# A two-helix minibinder for a gene transfer agent family protein

The surface our binder covers is built from helices, a stretch of strand and several loops. Much of it is hydrophobic, with glutamines and charged side chains set among the nonpolar patches. It belongs to a gene transfer agent family protein from Paracoccaceae, and the binder is an 80-residue miniprotein that lays two helices across it.

Here is the target: MAGAVDLVWPGGENAFRLGIGELQALQTATGMGPEHLLGLLQLGSWKVEQLEAILRNGLIGGGMEKAEATRLIRQTFSRGFGVALFKPACIQIMQAALYGPEDDPVGELSAVPETVPPDLNTDDGASAASTDLAP

And here is the starting design: MFKKKKSKKEEKKEEREARIELLIYLFEKTLETSYKNFPKIMKKHPGKKEKLLELFKKQIYEMREDFLKAIEKEIKKLEQ

Co-folded model of the target and the binder:
Amino acid sequence: MAGAVDLVWPGGENAFRLGIGELQALQTATGMGPEHLLGLLQLGSWKVEQLEAILRNGLIGGGMEKAEATRLIRQTFSRGFGVALFKPACIQIMQAALYGPEDDPVGELSAVPETVPPDLNTDDGASAASTDLAP
Amino acid sequence: MFKKKKSKKEEKKEEREARIELLIYLFEKTLETSYKNFPKIMKKHPGKKEKLLELFKKQIYEMREDFLKAIEKEIKKLEQ
């Protein structure tokens, strides 16, 4: 799924994604734009409800039903692990949303063109890497 | 065969031990995903490599401190 990231966090292992609808909901819930919010997380000037909103909306955008996401967040935050432990996942979710629209899952090719086919038998094709083709 | 019933103290100890193991696992996996995802971010912003690297080092340092502090806190409770 484009723009999704799979993370292990105190609530388990889940896919998170902030599409446009989720980003708008997040902006409404936090009162700030996404780049501003990410900057606060990276500077250590965050609030608990910001972490919760990122995780909840990320779960929803990753495909979890709204009621289930709300329940998982509530259960997880009540476990007493220290709220700062949620921050790394939130940063990765925001970074994926803002800077990861090219869904290149490994940064390796999506296979594409090897090089040119050698001529006849080209068994190893080449990877002669043709250039920067892949998106 | 009769199985000895766990006391409330034994159940609490097992819960703390499980929480410690979970924190260690979370620390390992969080580092793993951070390390996996950071190069992708740097590739998309080549003109900001030094700034992004500095922010990443700070993020990793803080994450390490937060997880170790949480683990030490639980170990202290287990030794009480």
């Amino acid at each position: 799924m484009a723009g999704a990231v799979d993370l292990v966090w105190p609530g388990g292992e889940n896919a998170f994604r902030l599409g446009i609808g989720e980003l708008q909901a997040l902006q409404t819930a936090t009162g700030m734009g996404p780049e501003h919010l990410l900057g606060l997380l990276q500077l250590g000037s965050w609030k608990v409800e910001q972490l919760e909103a990122i995780l909840r909306n990320g779960l929803i955008g990753g495909g979890m039903e709204k009621a289930e996401a709300t329940r998982l967040i509530r259960q997880t935050f009540s476990r007493g692990f220290g709220v700062a432990l949620f921050k790394p996942a939130c940063i990765q979710i925001m970074q994926a949303a803002l800077y990861g629209p090219e869904d290149d899952p490994v940064g390796e090719l999506s296979a594409v063109p090897e090089t040119v086919p050698p001529d006849l038998n080209t068994d190893d094709g080449a990877s002669a890497a043709s250039t920067d083709l892949a998106p | 065969m009769f199985k000895k019933k766990k006391s409330k103290k034994e159940e609490k100890k097992e819960e703390r031990e499980a929480r410690i193991e979970l924190l260690i696992y979370l620390f390992e996996k969080t580092l793993e995903t951070s390390y996996k995802n950071f190069p992708k971010i740097m590739k998309k912003h080549p003109g900001k490599k030094e700034k992004l690297l500095e922010l990443f080092k700070k993020q990793i340092y803080e994450m390490r401190e937060d997880f170790l502090k949480a683990i030490e806190k639980e170990i202290k409770k287990l030794e009480q």

Every structure and effect we discuss is a computer prediction, with no binding measurements behind it. Each mutant carries one substitution in the binder and is compared with the reference, meaning the best design so far.

## Tyr35Lys

We begin in the binder's first helix, where Tyr35 has no steady contact with the target. With lysine in its place, computed binding goes down. The lysine finds no partner either. Elsewhere, binder Arg19 gains a hydrogen bond to the backbone of target Gly80, and binder Asn37 loses one to target Gln92. The tyrosine may help support the binder's own fold.

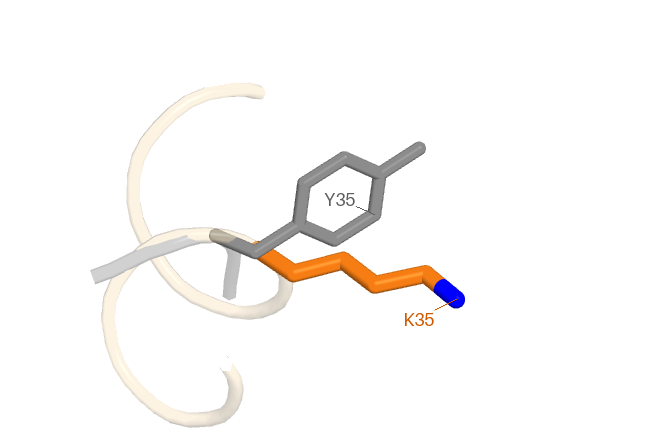
Tyr35Lys, with the old side chain gray and the new one orange; target residues, blue in these close-ups, are too distant to appear here. The close-ups each come from a single predicted structure, whose polar contacts are dashed; the text goes by what most predictions agree on, which may be fewer bonds.

## Phe67Val

Phe67, on the second helix, rests against target Leu85. Substitute valine, and computed binding drops sharply. Valine scarcely reaches that leucine, and although some contacts form elsewhere, those with target Pro88, Gln92 and Gln95 weaken. The large ring probably fills space that a short side chain cannot.

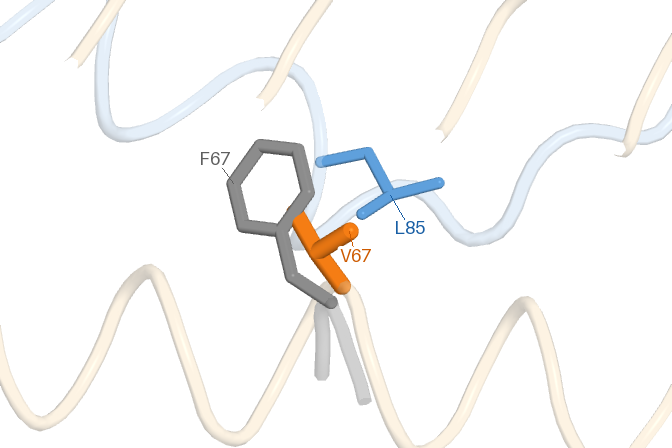
Phe67Val beside target Leu85.

## Arg19Gln

Arg19, in the first helix, hydrogen-bonds to the backbone of target Arg79 and lies against target Phe81. Computed binding goes down with glutamine here. The Phe81 contact survives, but the backbone bond does not, which suggests that arginine's reach matters.

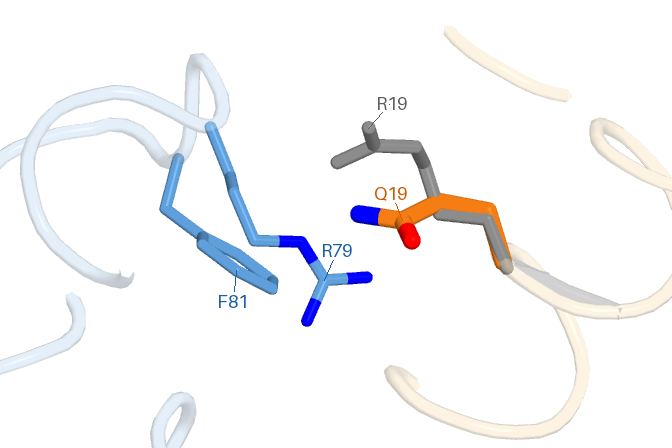
Arg19Gln with target Arg79 and Phe81, the old binder superimposed on the new pose.

## Asp66Tyr

On the second helix, Asp66 touches target Ala84. This mutant has tyrosine instead, and computed binding goes down a long way. The ring contacts both Ala84 and Lys87 of the target, yet binder Thr30 loses target Pro88 and binder Asn37 loses target Gln92. Perhaps the bulk disturbs the fit, or the negative charge near Lys87 is missed.

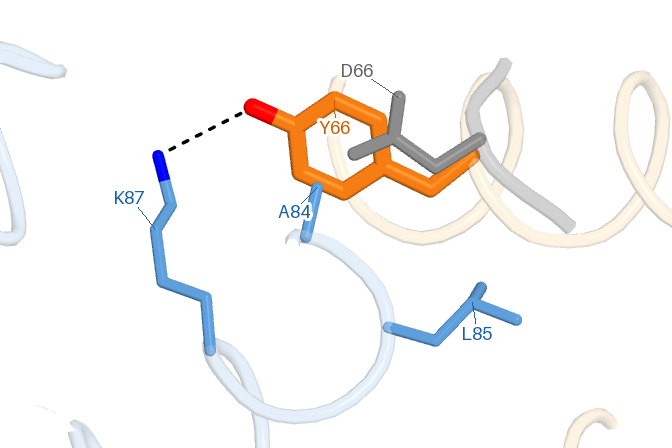
Asp66Tyr among target Ala84, Leu85 and Lys87.

## Asn37Glu

Asn37, in the first helix, hydrogen-bonds to target Gln92. When it becomes glutamate, computed binding falls. The new side chain has no steady partner, and the binder shifts on the target. A longer, charged group that cannot donate a hydrogen bond seems a poor match here.

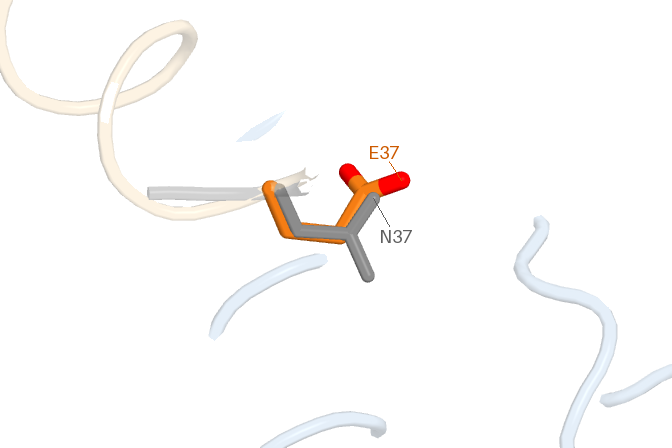
Asn37Glu, with the old binder overlaid on the new pose and no target residue near enough to draw.

## Tyr25Phe

Tyr25, also in the first helix, sits against Val8 on the target's strand. Phenylalanine removes only its hydroxyl, and computed binding goes down. The ring still meets Val8, so the contacts leave this result unexplained.

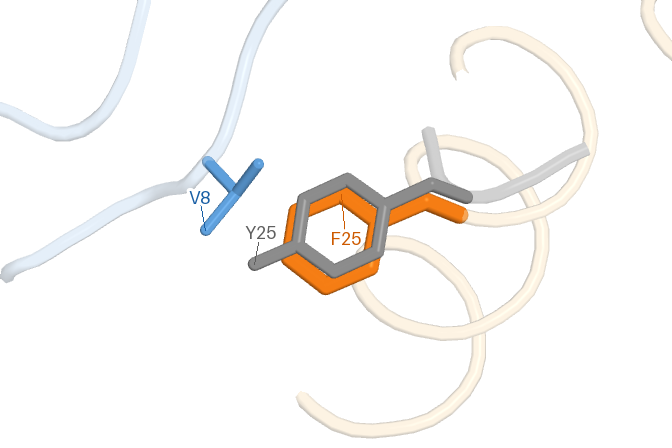
Tyr25Phe next to target Val8.

## Phe67Ile

We return to Phe67, the partner of target Leu85, with isoleucine. Computed binding goes down steeply, and the prediction cannot place the binder reliably. Like valine, isoleucine is smaller than phenylalanine and branches close to the backbone, so hydrophobicity alone appears insufficient.

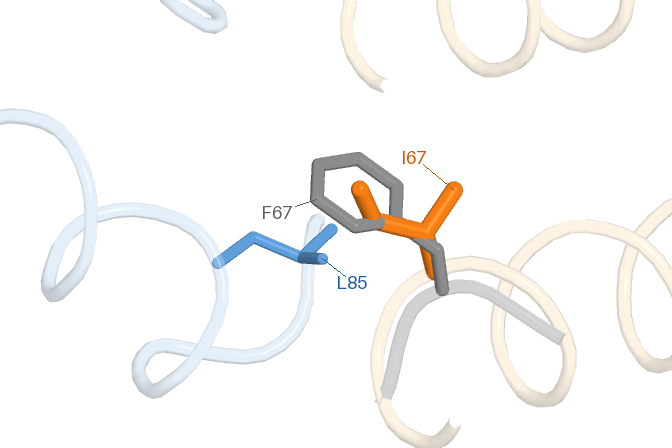
Phe67Ile shown with target Leu85.

## Tyr25Met

Now methionine replaces the Tyr25 ring that lies on target Val8. Computed binding declines. Methionine only grazes the valine, and new polar contacts elsewhere come with losses at target Gln92 and Gln95. Together with the phenylalanine mutant, this suggests that both ring and hydroxyl contribute.

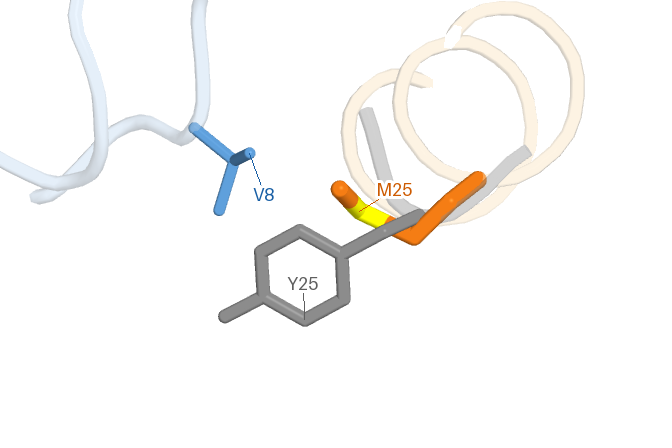
Tyr25Met alongside target Val8.

## Arg19Val

Here valine replaces Arg19, which reaches target Phe81 and the backbone of target Arg79. The result is a large drop in computed binding. The backbone bond is gone, Phe81 is hardly touched, and the binder moves. Glutamine kept the Phe81 contact and cost less, so both of arginine's roles probably count.

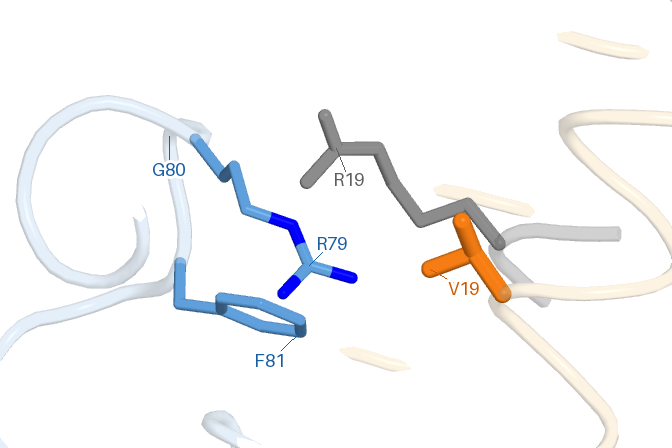
Arg19Val facing target Arg79, Gly80 and Phe81.

## Leu52Phe

Leu52, in the second helix, makes no steady contact with the target. With phenylalanine there, computed binding goes up. The ring reaches target Tyr99, likely adding aromatic packing where leucine fell short. Binder His45 also gains a hydrogen bond to the Tyr99 backbone, and binder Leu55 meets target Gln42. This mutant becomes the reference, and we carry Phe52 forward.

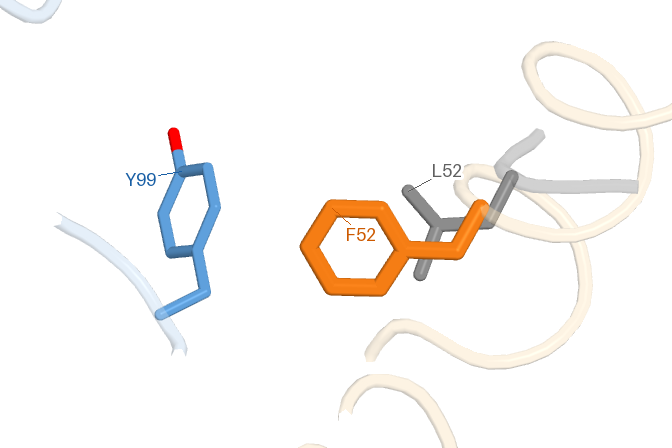
Leu52Phe with target Tyr99.

## Leu26Ile

Leu26, in the first helix, nestles against target Val8, Trp9 and Pro10. Changing it to isoleucine leaves computed binding about level. The same patch is covered, as we might expect from an isomer. Contacts with target Pro88, Gln92 and Gln95 slip without evident cost, so we should be wary of blaming such losses for earlier declines. We keep leucine.

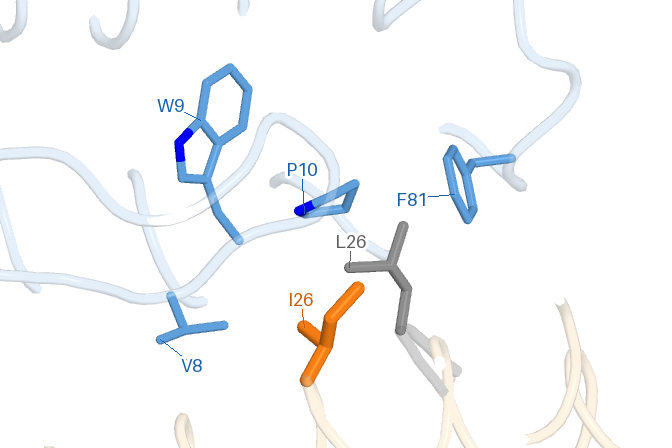
Leu26Ile against target Val8, Trp9, Pro10 and Phe81.

## Gln59Leu

In the current reference, Gln59 on the second helix hydrogen-bonds to target Gln42 and Gln95 and touches target Ile91. With leucine, computed binding holds roughly steady. The hydrogen bonds disappear, while leucine lies against target Pro88 and Ile91. Nonpolar packing apparently compensates, and the reference retains glutamine.

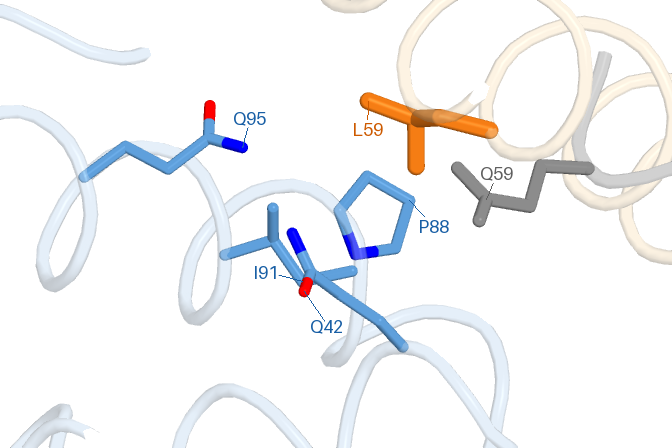
Gln59Leu surrounded by target Gln42, Pro88, Ile91 and Gln95.

## Leu26Phe

Next, phenylalanine takes the place of Leu26 over target Val8, Trp9 and Pro10. Computed binding goes down. The ring keeps those contacts and adds target Phe81, so touching more is no guarantee of improvement. It may be too bulky for a space that suits leucine and isoleucine.

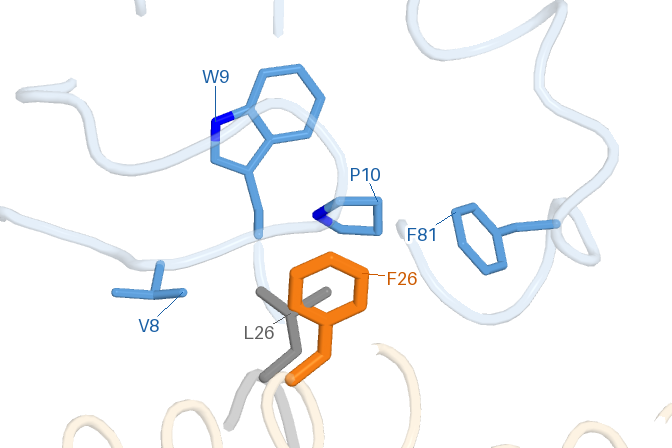
Leu26Phe with target Val8, Trp9, Pro10 and Phe81.

## Leu26Asp

This time Leu26, on the same target patch of Val8, Trp9 and Pro10, becomes aspartate. Computed binding plunges, and no dependable arrangement of the complex emerges. Burying a carboxylate among nonpolar groups would mean shedding its water with little in return, a likely reason for the drop.

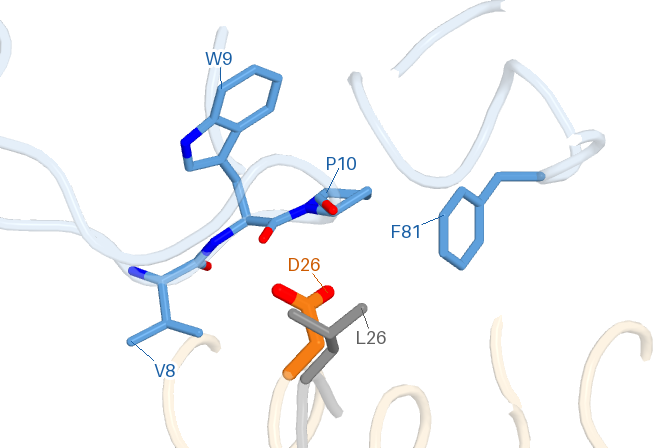
Leu26Asp, overlaid on the earlier design's pose, with target Val8, Trp9, Pro10 and Phe81.

## Thr33Ser

Thr33, in the first helix, touches target Leu7 and hydrogen-bonds to target Gln92. Serine takes away a methyl group, and computed binding goes up. The hydrogen bond stays, while the Leu7 contact goes, as does the one between binder Leu26 and target Val8. Those losses do not explain a gain, though the smaller side chain may let the helix settle more comfortably. Ser33 joins Phe52 in the new reference.

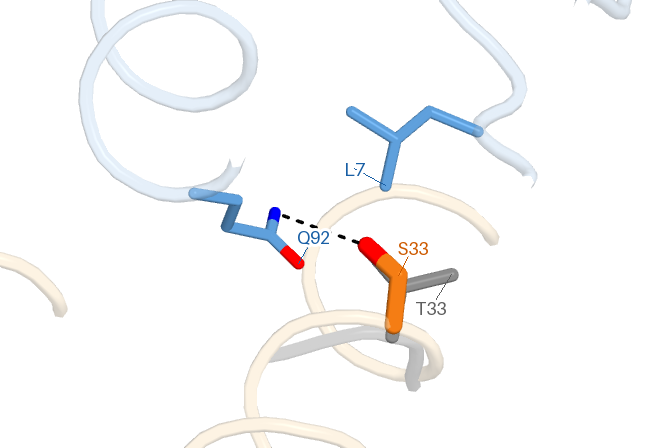
Thr33Ser with target Leu7 and Gln92, the old binder superimposed on the new pose.

## Phe56Tyr

Phe56, in the second helix, has no steady partner on the target. Make it tyrosine, and computed binding goes down. Tyrosine has no such partner either, so the contacts offer no explanation; the hydroxyl might disturb packing within the binder.

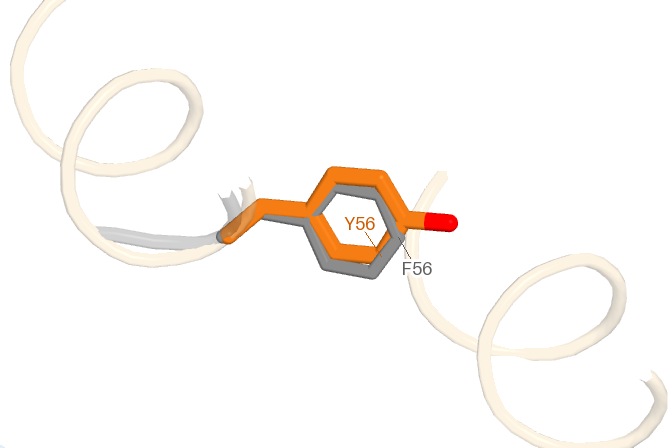
Phe56Tyr, the old binder overlaid on the new pose, with no target residue close enough to show.

## Leu53Met

Leu53, on the same helix, also lacks a steady target contact. Methionine leaves computed binding essentially unchanged. It too stays clear of the target, and the position seems to tolerate either hydrophobic side chain. The reference keeps leucine.

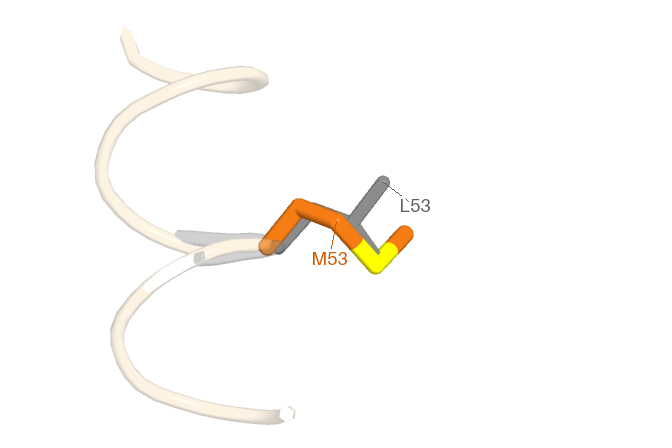
Leu53Met, the old binder overlaid on the new pose, with no target residue in drawing range.

## What this target wants from a binder

The best design combines Leu52Phe and Thr33Ser. Its computed binding is far above the starting design's, and its interface is predicted with confidence.

Here is its sequence: MFKKKKSKKEEKKEEREARIELLIYLFEKTLESSYKNFPKIMKKHPGKKEKFLELFKKQIYEMREDFLKAIEKEIKKLEQ

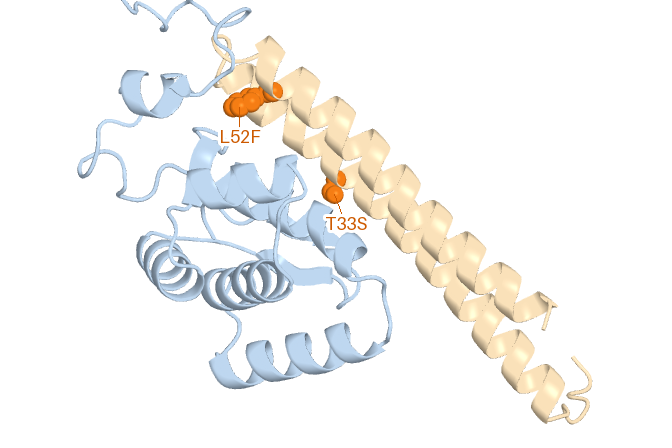
The final complex, with the target pale blue, the binder pale orange, and the substituted Ser33 and Phe52 side chains as orange spheres.

The predictions favor hydrophobic side chains sized to each patch. That means phenylalanine at binder position 67 against target Leu85, and at 52 against target Tyr99. Binder position 26 suits leucine or isoleucine over target Trp9 and Pro10, and 25 prefers tyrosine on target Val8.

Among polar contacts, they favor the long Arg19 of the binder reaching the backbone of target Arg79 and Gly80, and small, neutral groups facing target Gln92, supplied by binder Ser33, Ser34 and Asn37. Binder position 59 accepts either glutamine or leucine. Salt bridges from binder Lys44 to target Glu102 and binder Glu62 to target Lys87 persist in the model, though neither is tested by substitution.

The predictions argue against shortening binder residues 19 or 67, putting an aromatic ring at 26 or 66, or placing a negative charge at 26 or 37. They also favor keeping the binder's Tyr35 and Phe56, which affect computed binding even without a steady contact with the target.